The starting design was a 92-residue minibinder that laid its second and third helices against a bacterial nucleotidyltransferase domain-containing protein.

Target sequence: MTFQEIKELSVKIIHEEFAAAGISIKQIILFGSQSRGDAGPDSDWDFLVCVKDELSFPDKAIISAKIQTLLAEKLISADVIIKSEAKLNEERDNVGFITYYALKDGIAV

Starting binder: EEEEEEEEEEVKEEIKELVEDVIDLIRDVIRDVGGDIDDEELDEIISTVEDIVKEIENIALDTLKEKGPKEAIKIAKIALSKIKNFFEKYLQ

Here is the predicted structure of the unmutated complex.
């Protein structure tokens, strides 16, 4: 699969699974090596999914795991990270958080 | 037909072994954190893992039917590796 095909499939699956869970997505950001264009053949895909309200730990874990497993079925190794708008705003200027790098180098998808 | 049932049971057994490894990792991480996790939080973590494992098993068995046992096991390994990473970060 090409870069564009993997990206489009991943975004499709993310939307489908969040919709099935009844959770609205505010934005999906592709970040990491795939967004910078320096990915190798075995590089992971990193997606940050912005939601309006903070989800509970179990809700985040279950939906992330399901999406990551569905992508693994296509041999796509991906991390799906979920952040509320409040968490994004709190973290955006702190280099210790993934949010900083996602907002700096990421691509809205 | 009888060969398909043996393949399905082989995939289920492999998944079970991988799940046991994930549970052992989680228990080891919890032990290293010490007494910072109460019984209610521990129960929530275990229940979440069980729900996730059920989803992974369903997907892997669907993959077995469509693509065969090698692919089903590979998918389970990738998915469980991602769960290990998630709980490692959450617990530490």
């Amino acid at each position: 699969m090409t870069f564009q095909e993997i990206k489009e499939l991943s975004v499709k699956i993310i939307h489908e699974e969040f919709a099935a869970a009844g959770i609205s997505i505010k934005q999906i950001i592709l970040f990491g090596s795939q967004s910078r264009g320096d990915a190798g053949p075995d590089s992971d895909w990193d997606f940050l999914v912005c939601v309006k309200d903070e989800l509970s730990f179990p809700d985040k874990a279950i939906i992330s795991a399901k999406i990551q497993t569905l992508l693994a079925e296509k041999l796509i190794s991906a991390d799906v990270i979920i952040k509320s708008e409040a968490k994004l705003n709190e973290e955006r200027d702190n280099v210790g958080f993934i949010t900083y790098y996602a907002l700096k180098d990421g691509i809205a998808v | 037909e009888e060969e398909e049932e043996e393949e399905e049971e082989e995939v289920k057994e492999e998944i079970k072994e991988l799940v046991e490894d994930v549970i052992d990792l989680i228990r080891d991480v919890i032990r290293d954190v010490g007494g910072d996790i109460d019984d209610e939080e521990l129960d929530e973590i275990i229940s979440t893992v069980e729900d996730i494992v059920k989803e992974i098993e369903n997907i892997a068995l669907d993959t077995l039917k469509e693509k065969g046992p090698k692919e089903a096991i590979k998918i389970a390994k990738i998915a469980l590796s991602k769960i290990k990473n998630f709980f490692e970060k959450y617990l530490q």

Nothing was measured in the lab: every structure and outcome was a computed prediction.

The binder's I52, I56, I59, I75, I78, A79 and I83 followed a target helix from A61 to E73. At one end, binder F86, F87 and Y90 gathered around target F57. To the side, binder K82 formed salt bridges with target D44 and D79.

When the binder was edited by K82E and F87I, it was predicted to bind less strongly. In helix 3, K82 had supplied those salt bridges and a hydrogen bond to target S77, while F87 had rested on target F57. The mutant had no reliable pose. A glutamate facing aspartates would probably be repelled, though losing the ring may also have mattered.

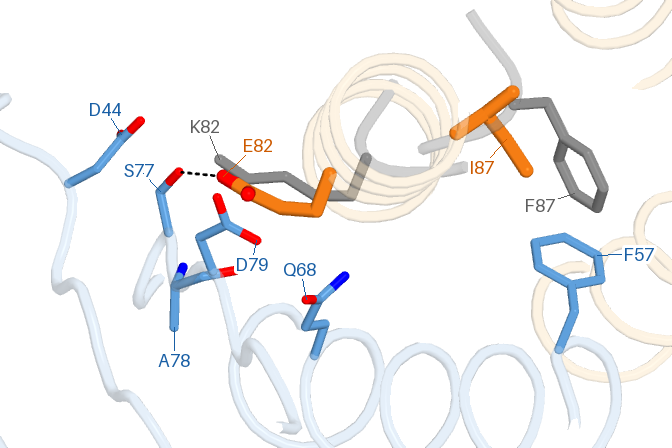
K82E and F87I near target D44, F57, S77 and D79, with old side chains gray, new ones orange and target residues blue. These views use one predicted model apiece and draw its polar contacts as dashes; only those that persist from model to model count as bonds in the text.

Next came E55R with F86Y, which hurt predicted binding. E55, in helix 2, had only grazed target K66, and F86, in helix 3, had packed against target F57 and A61. The new placement was too uncertain to read. Repulsion between arginine and lysine was one possible cause, and crowding by the added hydroxyl another.

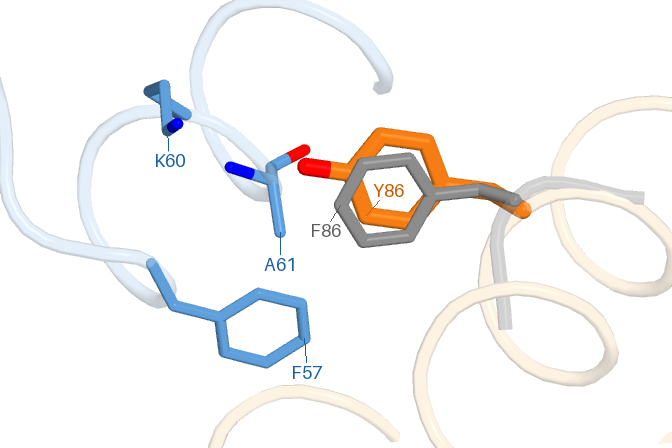
F86Y beside target F57, K60 and A61.

K12I was about neutral for predicted binding. Neither side chain at this helix 1 position made lasting contact with the target. Binder I78 picked up target S77 without evident benefit, and the starting design remained the running best.

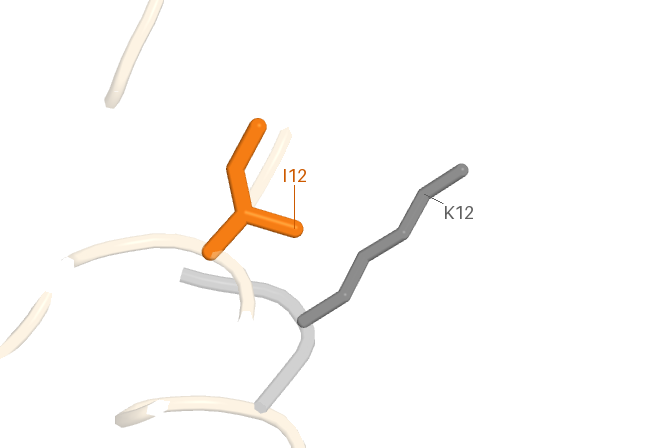
K12I, with no target residue near enough to draw.

Benchmarked against the running best, the F86Q mutant ranked higher for predicted binding. The ring's packing on target F57 and A61 gave way to a hydrogen bond with target S64, while binder T48 slipped off target F57 and binder I78 loosened from target A72. The new bond may have helped, or the site may simply have preferred something less bulky than a ring. F86Q was carried forward.

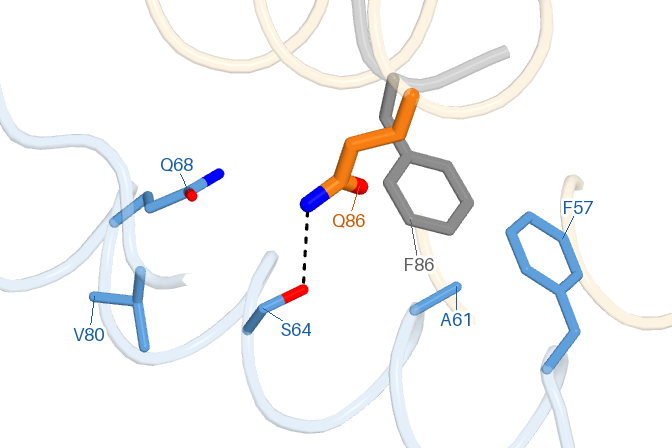
F86Q among target F57, A61, S64, Q68 and V80.

With A79L and I83V introduced in helix 3, the modelled affinity fell. A79 had touched target T69, and leucine reached target Q68 and A72 as well. The shorter V83 lost its predecessor's hold on target A65. Contacts also changed elsewhere, with binder F87 leaving target F57, which suggested that the helices sat less snugly.

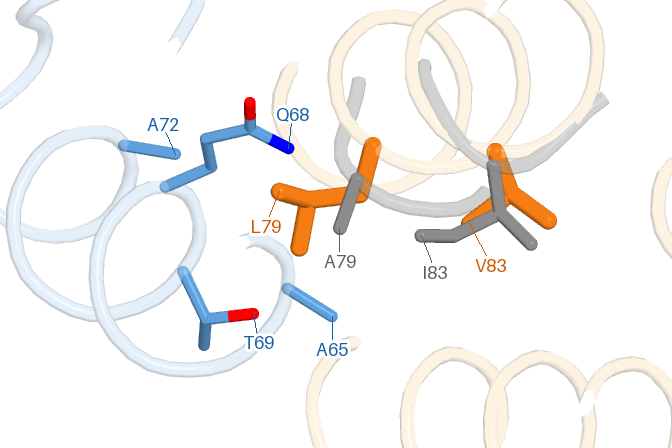
A79L and I83V against target A65, Q68, T69 and A72.

With A79L alone, predicted binding weakened too. Leucine met target A72 instead of T69, and the binder shifted. Its Q86 gained a hydrogen bond to the backbone of target V80, but its E44 and T48 left target P58. Alanine probably let the helices approach more closely than leucine could. Neither A79L mutant was kept.

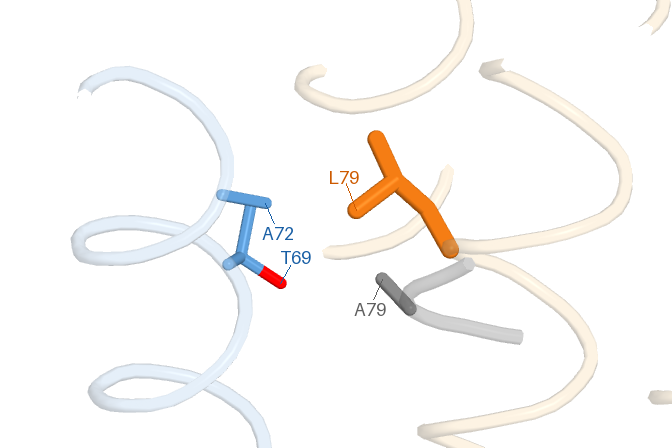
A79L beside target T69 and A72.

Edited by Y90V, the binder was expected to hold the target less strongly. Valine still touched target F57 from helix 3, although binder K82 lost a contact with target Q68. A small branched side chain was probably a poor replacement for tyrosine's broad face against an aromatic partner.

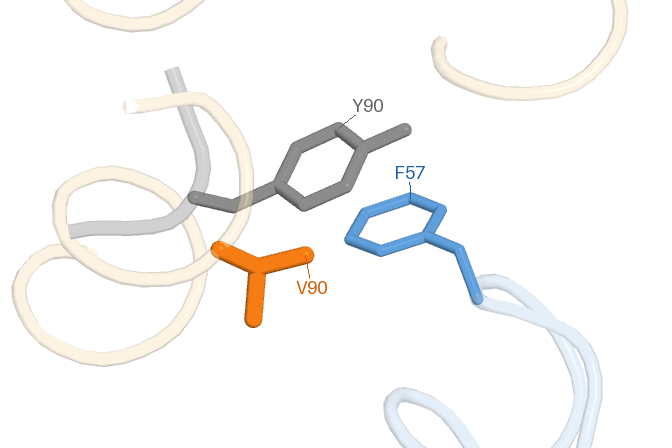
Y90V next to target F57.

The next mutant, E44D with E66Q, hurt computed binding. In helix 2, E44 had leaned on target P58, and the shorter aspartate found no stable partner. E66Q removed a like charge near target E73 but formed no lasting contact. Any electrostatic relief may have been outweighed by lost packing, though the effects were not separated.

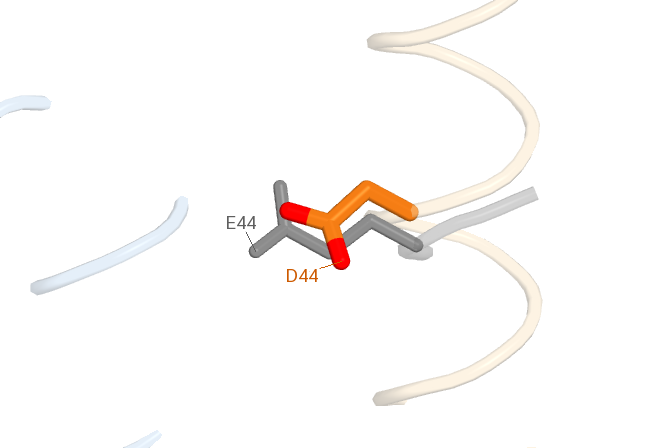
E44D, with the old binder laid onto the new pose and no target residue near enough to draw.

I78L was a loss for predicted binding. In the running best, this helix 3 isoleucine only brushed target A72, whereas leucine packed against target A72 and S77. The contacts did not explain the result.

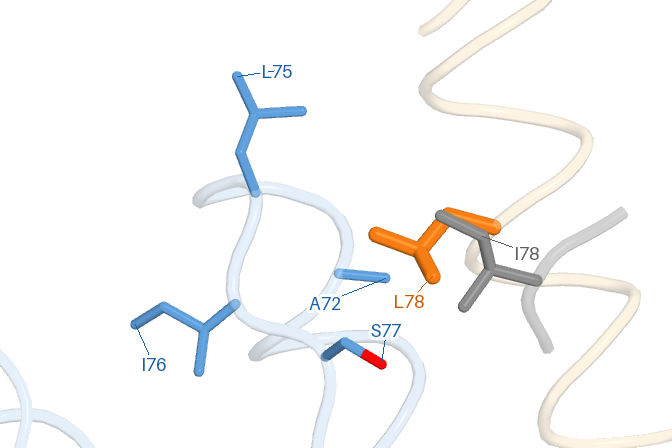
I78L near target A72, L75, I76 and S77.

Against the running best, the mutant with I56V and F87H ranked far lower for predicted binding. I56, in helix 2, had lightly touched target T69, and F87 had lain against target F57. No dependable pose emerged. Both substitutions reduced hydrophobic surface, and the more polar histidine may have suited target F57 poorly.

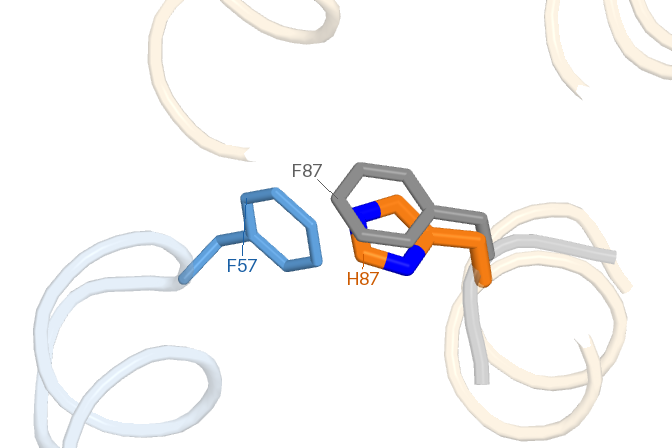
F87H beside target F57.

With I52V and E55R introduced in helix 2, the predicted affinity fell sharply. Valine kept isoleucine's contacts with target I62 and A65 but lost target A61. Position 55 went from skimming target K66 to skimming target I62. Thinner packing and a positive charge near the target's lysine were both plausible costs. Both E55R mutants had fared worse, but neither isolated that substitution.

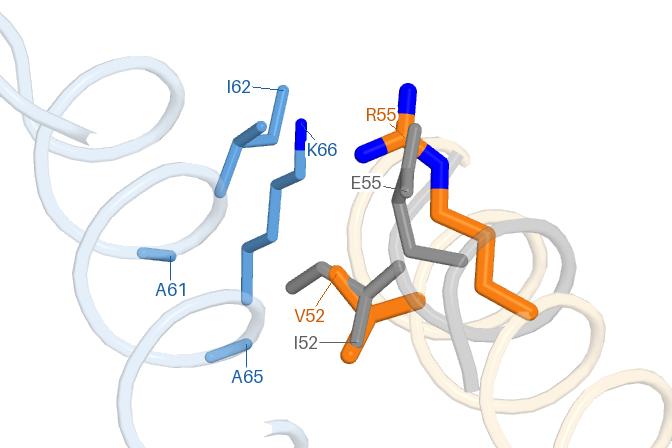
I52V and E55R facing target A61, I62, A65 and K66.

With E7T and V49L, predicted binding improved. Position 7, in a loop, had no steady partner on the target before or after. In helix 2, V49 had also lacked one, but the longer leucine reached target A61 and I62, making it the likelier contributor. Binder I45 replaced E44 and T48 on target P58, binder I52 left target A61, and binder E71 and K74 settled onto target L75. Both substitutions joined F86Q in the running best.

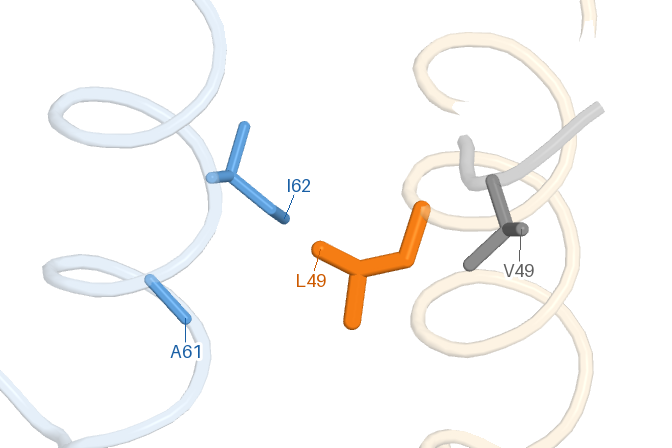
V49L near target A61 and I62, with the old binder laid onto the new pose.

Once edited by E71M and I83R, the binder was predicted to bind far less strongly. Both helix 3 positions kept their partners, target L75 for position 71 and target A65 for position 83, so the contacts alone gave no explanation. Burying arginine's charge against an alanine was a plausible penalty.

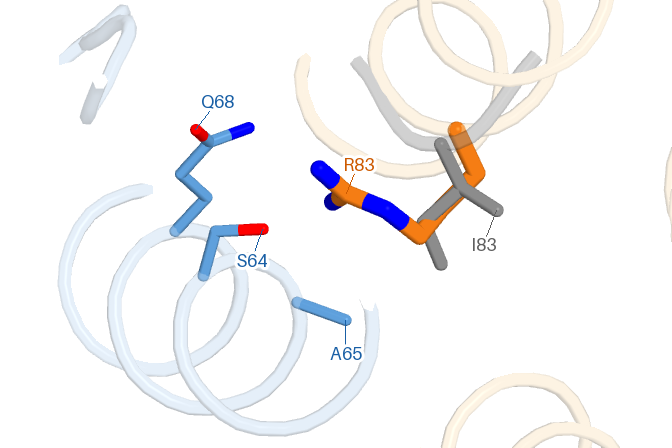
I83R beside target S64, A65 and Q68.

Then came L49V with F87Y, which badly hurt modelled binding. L49 had packed against target A61 and I62, and F87 against target F57 and A61. The mutant could not be placed with confidence. Earlier designs had docked with V49, so suspicion fell on adding a hydroxyl to the nonpolar contact at position 87, although the reversion could have contributed.

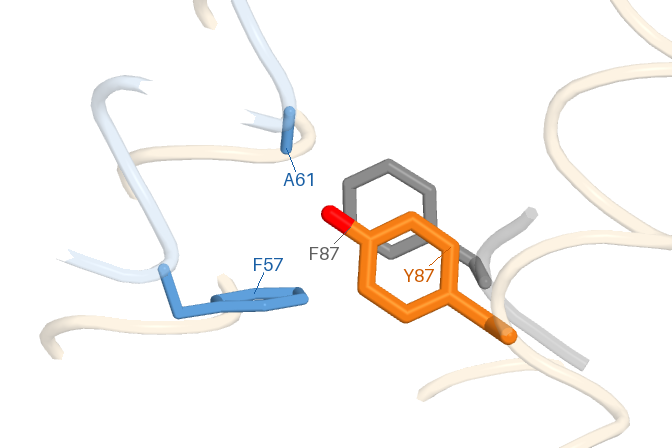
F87Y near target F57 and A61.

K74Y with I78H was a large loss for predicted binding. In helix 3, tyrosine kept lysine's contact with target L75 and added a hydrogen bond to the backbone of target S77. Histidine also bonded to target S77 but gave up isoleucine's packing on target A72 and L75. The new hydrogen bonds, which must compete with water, apparently did not repay the lost hydrophobic cover.

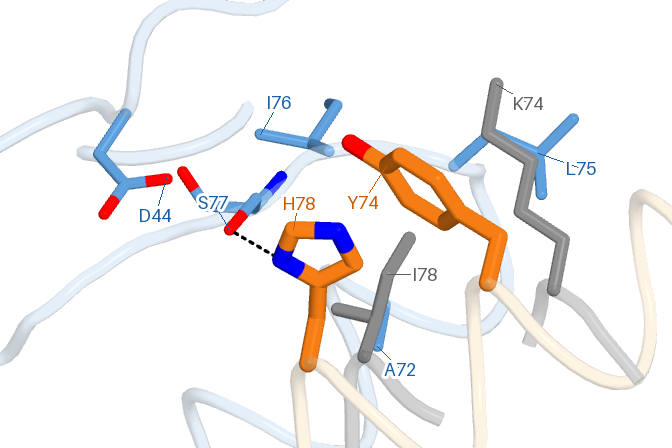
K74Y and I78H near target D44, A72, L75, I76 and S77.

Compared with the running best, the mutant with E71R and Q86I ranked far higher for predicted binding. Arginine stayed on target L75, as glutamate had. I86 traded the hydrogen bond to target S64 for packing across target A61, S64, A65 and Q68. The pose shifted: binder E44 regained target P58 and binder I45 and T48 met target F57, while binder L49 left target A61 and I62. A compact hydrophobic side chain seemed to fit well among the target's small residues, though the charge reversal at position 71 may have shared the credit. Both substitutions were kept.

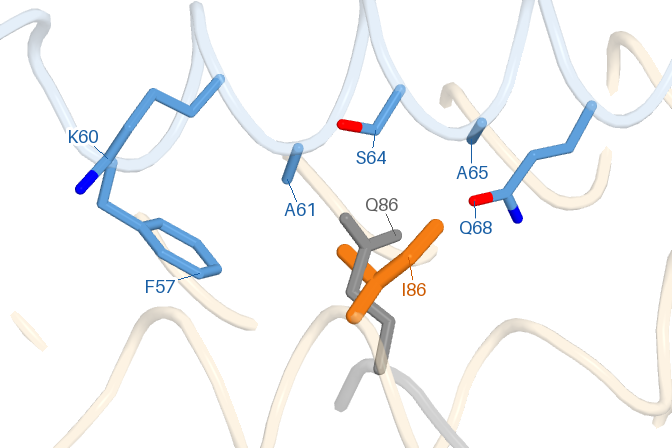
Q86I among target F57, K60, A61, S64, A65 and Q68.

That mutant was the best overall. It differed from the start by E7T, V49L, E71R and F86I, ranked far above it for predicted binding, and had a confidently modelled interface.

Final binder: EEEEEETEEEVKEEIKELVEDVIDLIRDVIRDVGGDIDDEELDEIISTLEDIVKEIENIALDTLKEKGPKRAIKIAKIALSKIKNIFEKYLQ

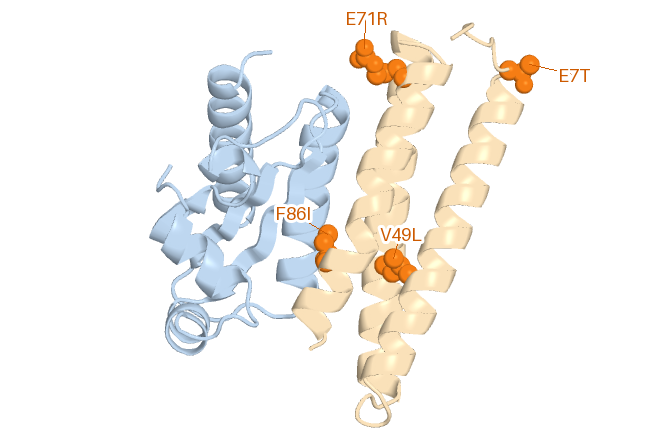
The whole final complex, with the target pale blue, the binder pale orange and side chains that differ from the start as orange spheres.

For this target, the predictions favored a closely fitted hydrophobic strip along its helix. Binder I52, I56 and I59 covered the stretch from target A61 to E73, and binder I75 and I78 covered the patch around target A72 and L75. Shape mattered: alanine was preferred to leucine at binder position 79, and isoleucine to leucine at 78. Binder position 86 did better without a ring, and best as isoleucine in company with R71. Binder L49 arrived with an improvement, but its contacts did not persist.

At the edges, the favored design kept aromatic F87 and Y90 on target F57, with Y90 also hydrogen bonding to target S64. It paired binder K82 with target D44 and D79, and binder E55 with target K66.

The predictions argued against enlarging binder A79 or shrinking Y90. Less directly, since these changes came only in pairs, they disfavored reversing the charge of binder K82 or E55, replacing F87, trimming the interface isoleucines to valine, and placing polar or charged side chains at 78 or 83.